Side-chain substitutions in a nanobody designed against a DUF1971 domain protein

The target is a DUF1971 domain-containing protein from Alphaproteobacteria, possibly a single domain of it: MSDPDIQVSRAQPYRSTPIFDENSLPVALRERHDTKPGVWGLIRVLEGRLKLTILDPLYEAILEPDRPGVVIPQQPHFVTPIGAMKMQVDFYKEPPSTEP

The starting nanobody (VHH) is: QVQLVESGGGVVQPGRSLRLSCAASGSISGIAIMGWYRQAPGKQRELVASIYSDGDSTNYADSVKGRFTISRDNSKNTMYLQMNSLKPEDTAVYYCYALQFSGSDYSYGRARTYWGQGTQVTVSS

The two are predicted to dock like this:
């Protein structure tokens, strides 16, 4: 155990989307898409509920403020608002960690 | 806390196989994703393979597709990486990781990623 990057590594997002609501969420996010190689997505719900659908194979999860979603690099997926909601996606070049 | 212990690394000739294991212990409820990164000397860490805990979805780096297979045995809380047709460029320290959401299987309130100590894989002619 001598690699400093391993011992002190703390993931930080390198980019985040704007905050979207059920009206402003872009069509591209509501349809099958994926992230760039090596890029993880942490989907945060700020208010309300959002359905995350992972594809190939199919897996669905309902996201809420205390229940974020994670997208593995290049994993096909899309999101669907469930009523009024607000959400934001944070992008990471390593697995997300919101606590040290 | 989650503890991850890798094993199965070693020195092999090109074209041979190795199987890595990663055993998870401690407060393991809520682990959503496990996988492997690797780091070669002087290089940045790169994602090798990942697996979702429910649904068995897997993902691989292009450089290992068709040669490496990730799998898991939930009864032993252990993840495996079968590495076939090894090449010198696969030489690296391989790190197991686990991404955990707090709470029950249906709760993703907080995200925390745990790392193993690493296991060396050396492929040399």

Residues are numbered sequentially along each chain, without an antibody numbering scheme. The site on the target comprises the strand residues Trp40 and Val70, loop residues including Ile72, and a C-terminal stretch from Pro95 to Glu99. The binder meets it with all three CDRs and part of its framework. All structures and binding effects here are computed, and none is measured. Each step is compared with the working design, the best so far.

The first step, Ile33Tyr with Tyr106Trp, is predicted to be deleterious. Ile33 in CDR1 lies against target Trp40, Val70 and Ile72, while Tyr106 in CDR3 has no stable contact. The variant cannot be placed reliably on the target. Crowding at position 33 is plausible, but the two effects cannot be separated, and the starting design is retained.

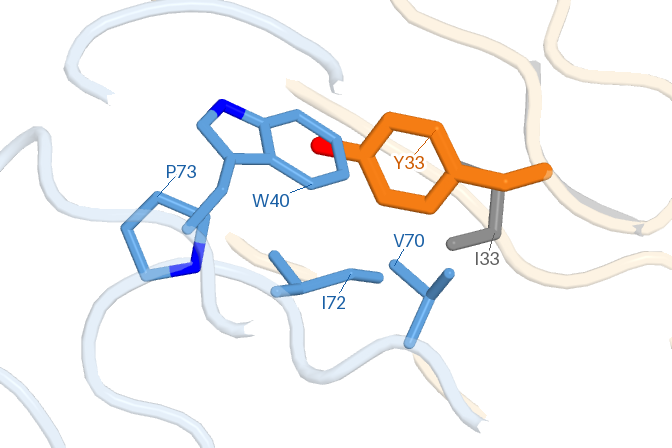
Ile33Tyr laid onto the earlier pose near target Trp40, Val70 and Ile72, with the old side chain gray, the new one orange and the target blue. The close-ups each come from a single predicted structure, whose polar contacts are dashed; the text counts only contacts that most of the models share.

With Ser50Ala and Gly55Ser, both in CDR2, the modelled interface improves. Position 50 still contacts target Ile72, now with a methyl group that may suit this nonpolar neighbour better. Ser55 reaches target Tyr59, which the glycine did not, and binder Ser57 picks up target Pro57. Either substitution could be responsible, and both are carried forward.

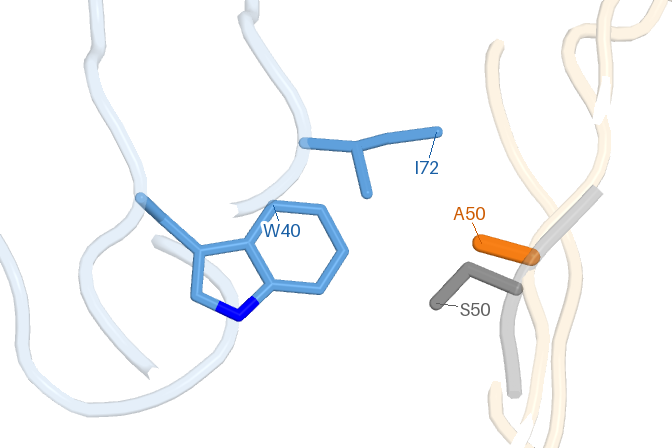
Ser50Ala beside target Trp40 and Ile72.

Ala111Val in CDR3 gives a better predicted binder. The backbone hydrogen bonds to target Thr98 persist, and the branched side chain adds contacts with target Leu42 and Pro96. Valine probably fills nonpolar space that alanine leaves open, and it joins the working design.

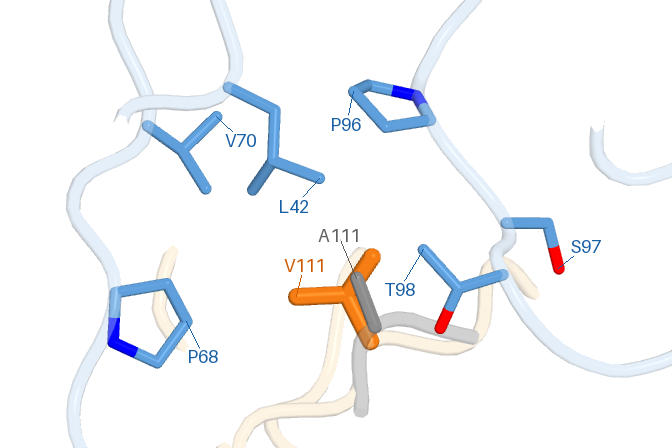
Ala111Val among target Leu42, Pro96 and Thr98.

Arg112Tyr is predicted to be neutral. The arginine forms a salt bridge with target Glu99 and a hydrogen bond to the backbone of target Pro100, whereas tyrosine simply rests against Glu99. These polar bonds therefore appear replaceable, although Arg112 stays.

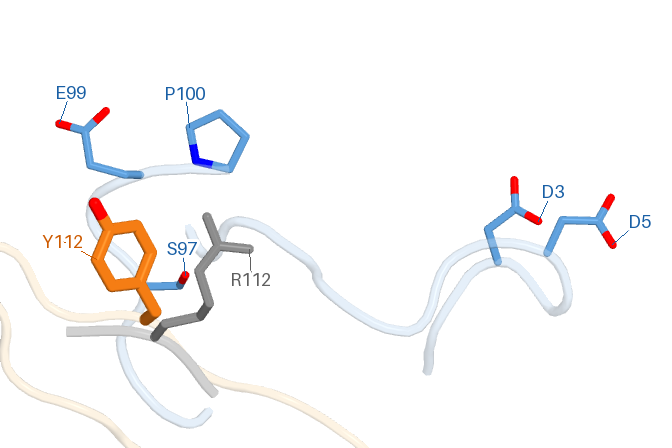
Arg112Tyr near target Glu99 and Pro100.

Tyr52Phe with Asp56Arg is inferior by the score. Tyr52 in CDR2 contacts target Ile54, Ile72 and Gln75 and hydrogen bonds to the backbone of target Val70 and Ile72. Phenylalanine, lacking the hydroxyl, keeps only the Ile72 contact. Binder position 56 gives up just a marginal contact with target Pro57, so the hydroxyl is the likelier cause, though it is not isolated. Neither substitution is kept.

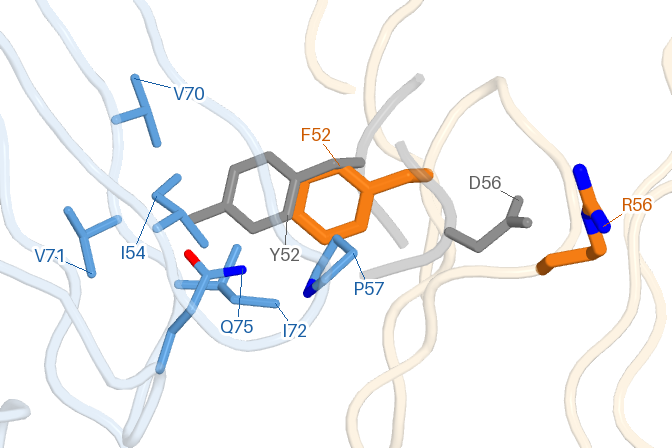
Tyr52Phe and Asp56Arg with target Ile54, Pro57, Val70, Ile72 and Gln75.

On introducing Arg112Pro, the modelled interface deteriorates sharply. Position 112 loses its contacts, and its binder neighbours suffer too: Val111 leaves target Pro96, and Thr113 loses target Pro95 and a hydrogen bond to target Ser97. Since tyrosine is tolerated here, the likely fault is that proline, with its constrained ring and missing amide hydrogen, distorts the backbone running alongside the target. It is discarded.

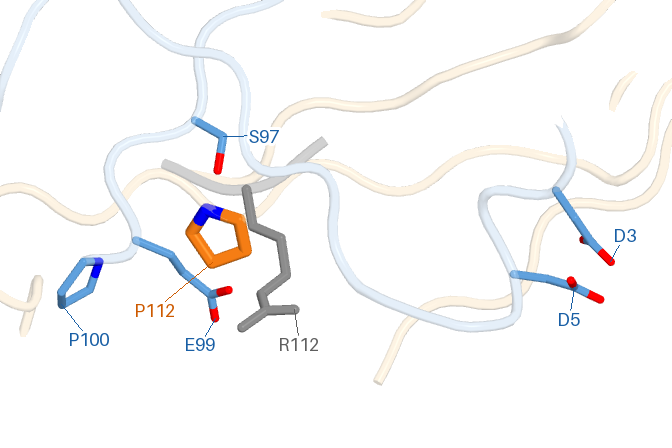
Arg112Pro near target Ser97, Glu99 and Pro100.

Combining Tyr52Met with Arg112Pro yields a far poorer predicted binder, and the pair is dropped. No dependable binding geometry emerges. Methionine cannot reproduce the tyrosine's hydroxyl bonds, but the proline is very damaging alone, so little can be concluded about position 52.

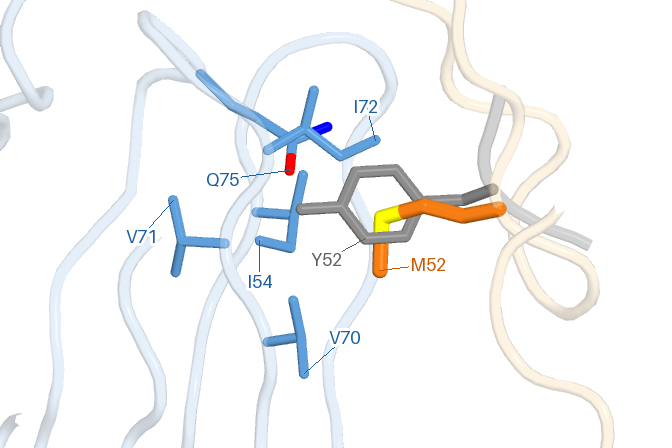
Tyr52Met beside target Ile54, Val70, Ile72 and Gln75.

Ala32Phe with Ile51Phe is predicted to be beneficial. Neither original residue has a lasting contact. Phe32 in CDR1 now lies on target Val70, Phe51 in CDR2 grazes target Ile72, and binder Tyr52 gains target Tyr59. Greater burial of nonpolar surface may outweigh a lost hydrogen bond between binder Asp54 and target Tyr59. Both phenylalanines enter the working design.

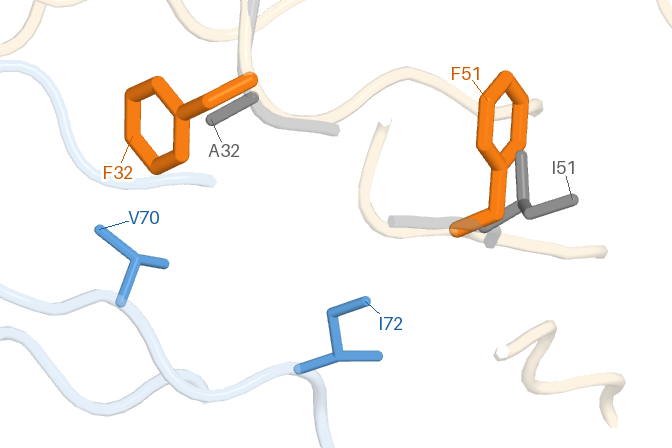
Ala32Phe and Ile51Phe with target Val70 and Ile72.

The modelled interface deteriorates with Phe32Val and Gly109Leu. The shorter Val32 no longer reaches target Val70. Leu109 in CDR3 turns the glycine's glancing contacts into a firmer one with target Pro68 and a backbone hydrogen bond to target Thr98. Lost reach at position 32 or lost flexibility at 109 might offset these gains, and both substitutions are set aside.

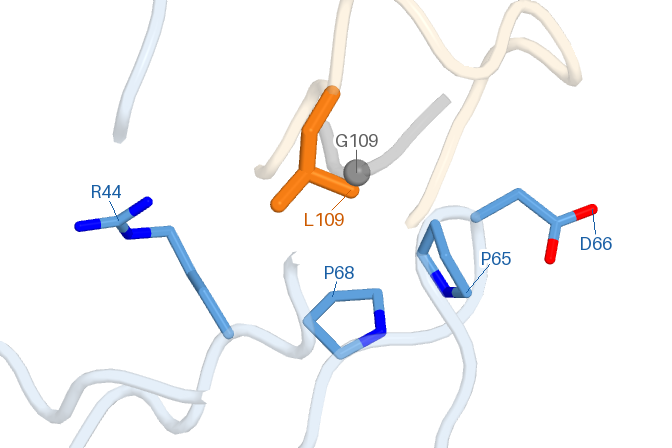
Gly109Leu near target Pro65, Asp66 and Pro68.

Ser53Val with Phe101His is superior by the score and is carried forward. Position 53 in CDR2 makes no persistent contact in either form, and His101 in CDR3 meets target Arg67 and Pro68 as the phenylalanine did. Elsewhere, binder Val111 gains target Val70, while binder Ser57 loses a hydrogen bond to target Gln75. The contacts do not clearly explain the result.

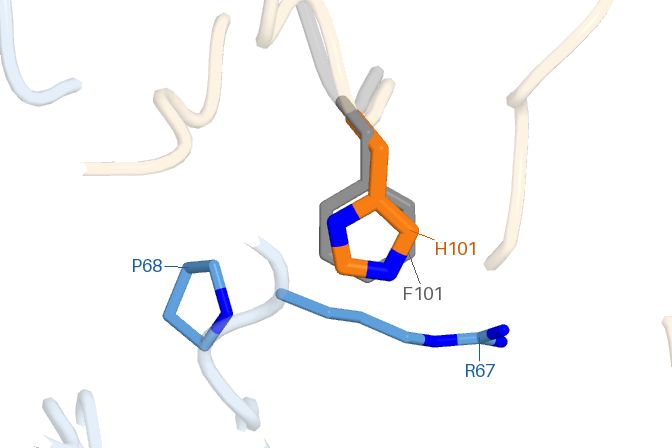
Phe101His against target Arg67 and Pro68.

Thr113Leu leaves the modelled interface about as good as before. Threonine, in CDR3, contacts target Pro95 and hydrogen bonds to target Pro96 and Ser97. Leucine loses those bonds but lies against both Pro95 and Ser97, apparently an even exchange. Thr113 remains.

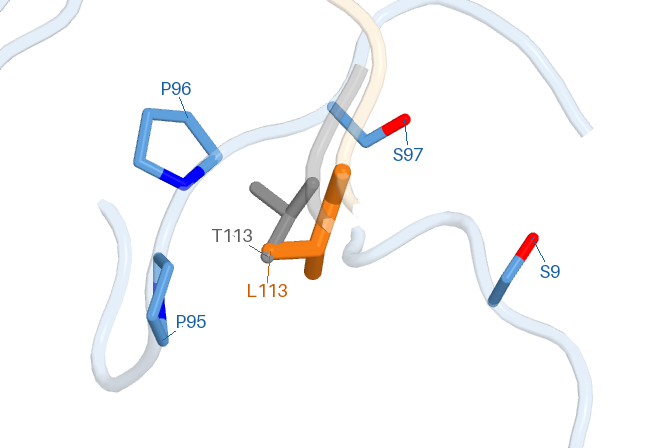
Thr113Leu along target Pro95, Pro96 and Ser97.

Tyr97Arg is predicted to be strongly deleterious. The tyrosine ring, at the base of CDR3, sits against target Trp40 and Pro95, and with arginine the complex has no well-defined arrangement. A flexible, charged side chain is presumably a poor match for these two rings, and Tyr97 is retained.

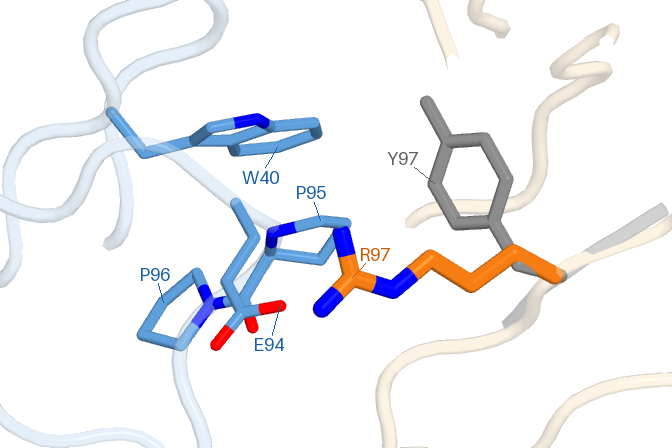
Tyr97Arg laid onto the earlier pose near target Trp40 and Pro95.

Phe32Ile with Ile33Trp is far inferior by the score. Ile32 only brushes target Val70. Trp33 keeps the contacts with target Trp40, Val70 and Ile72 and adds a hydrogen bond to the Val70 backbone, but binder Tyr52 loses its bonds to that backbone and to Ile72. The bulky indole may displace the tyrosine, although the change at 32 could also contribute. Neither is adopted.

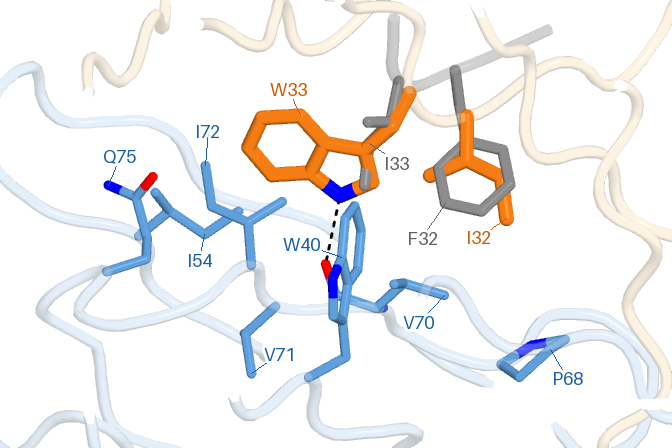
Ile33Trp and Phe32Ile with target Trp40, Val70 and Ile72.

Tyr52Arg is neither a better nor a poorer predicted binder. Arginine preserves contact with target Ile54 and Ile72 and the hydrogen bond to the target Val70 backbone, and it forms a new one to target Gln75. A long side chain ending in a hydrogen-bond donor thus seems able to stand in for tyrosine, consistent with the earlier decline when phenylalanine was present. The working design keeps Tyr52.

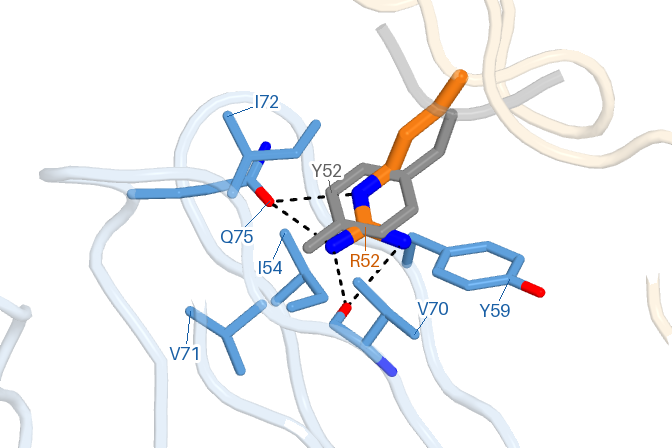
Tyr52Arg among target Ile54, Val70, Ile72 and Gln75.

Val111Lys produces a much poorer predicted binder. Lysine maintains the backbone bonds to target Thr98 and adds one to target Glu99, but its side chain contacts target Pro68 instead of Val70. A long, charged residue probably fits badly in the nonpolar space that suits valine, and it is not kept.

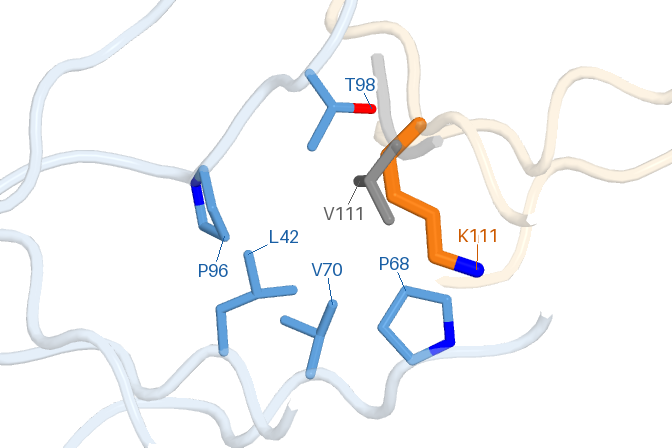
Val111Lys near target Pro68, Val70 and Thr98.

The predicted effect of Phe32Leu is neutral. Leucine still contacts target Val70, unlike the valine and the marginally engaged isoleucine tried earlier. This suggests that nonpolar reach matters more than aromaticity at this position. Phe32 stays in place.

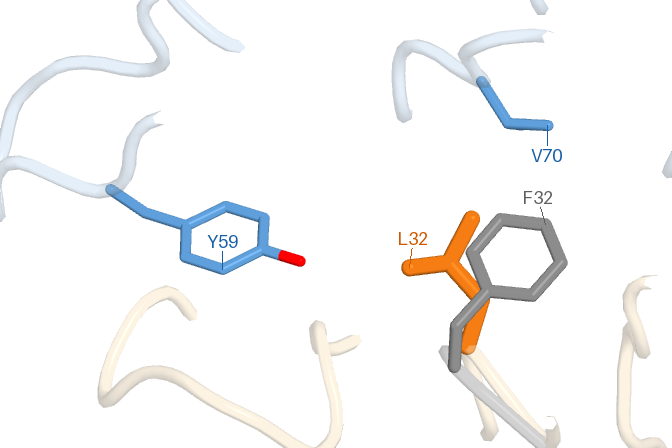
Phe32Leu with target Tyr59 and Val70.

Asp54Leu with Arg110Gly is equivalent to the working design by the score. Leu54 in CDR2 contacts target Tyr59 as the aspartate did, while Gly110 in CDR3 forfeits a salt bridge to target Glu99. That bridge may contribute little, unless the leucine compensates for its loss. The pair is not carried forward.

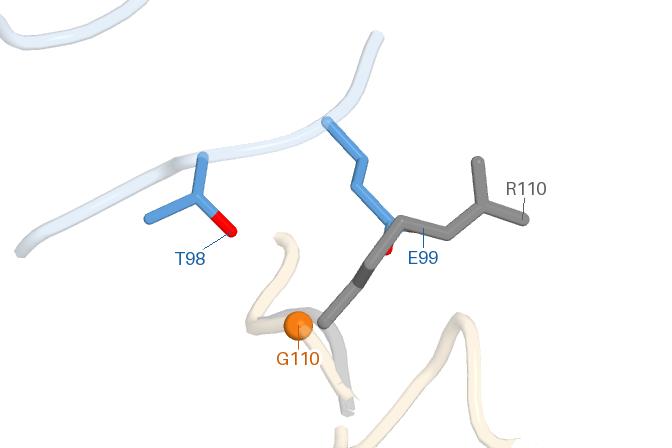
Arg110Gly near target Thr98 and Glu99.

The best design overall carries Ala32Phe, Ser50Ala, Ile51Phe, Ser53Val, Gly55Ser, Phe101His and Ala111Val. It is a far better predicted binder than the starting nanobody, and its interface is modelled with confidence. Its sequence is: QVQLVESGGGVVQPGRSLRLSCAASGSISGIFIMGWYRQAPGKQRELVAAFYVDSDSTNYADSVKGRFTISRDNSKNTMYLQMNSLKPEDTAVYYCYALQHSGSDYSYGRVRTYWGQGTQVTVSS

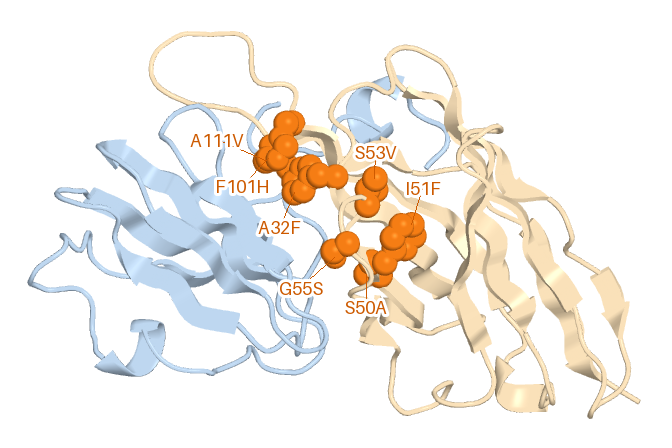
The final complex, with the target pale blue, the binder pale orange and the side chains that differ from the start as orange spheres.

For this target, the predictions favor close nonpolar contact with its Trp40, Val70, Ile72 and Pro95. On the binder, that means the Tyr97 ring against target Trp40 and Pro95, a compact hydrophobic residue such as valine at 111, and phenylalanine or leucine at 32 to reach target Val70. Isoleucine at 33 and alanine at 50 complete the contact with target Ile72, although neither position was varied alone. Position 52 appears to need a long hydrogen-bond donor, tyrosine or arginine, that reaches the target backbone at Val70.

The predictions also favor an undistorted binder backbone from 111 to 113, running alongside the target's C-terminal stretch. Side-chain identity is more flexible at 112 and 113, and single salt bridges to target Glu99 seem dispensable. The substitutions to avoid are proline at 112, lysine at 111, arginine at 97 and, less certainly, large aromatic residues at 33.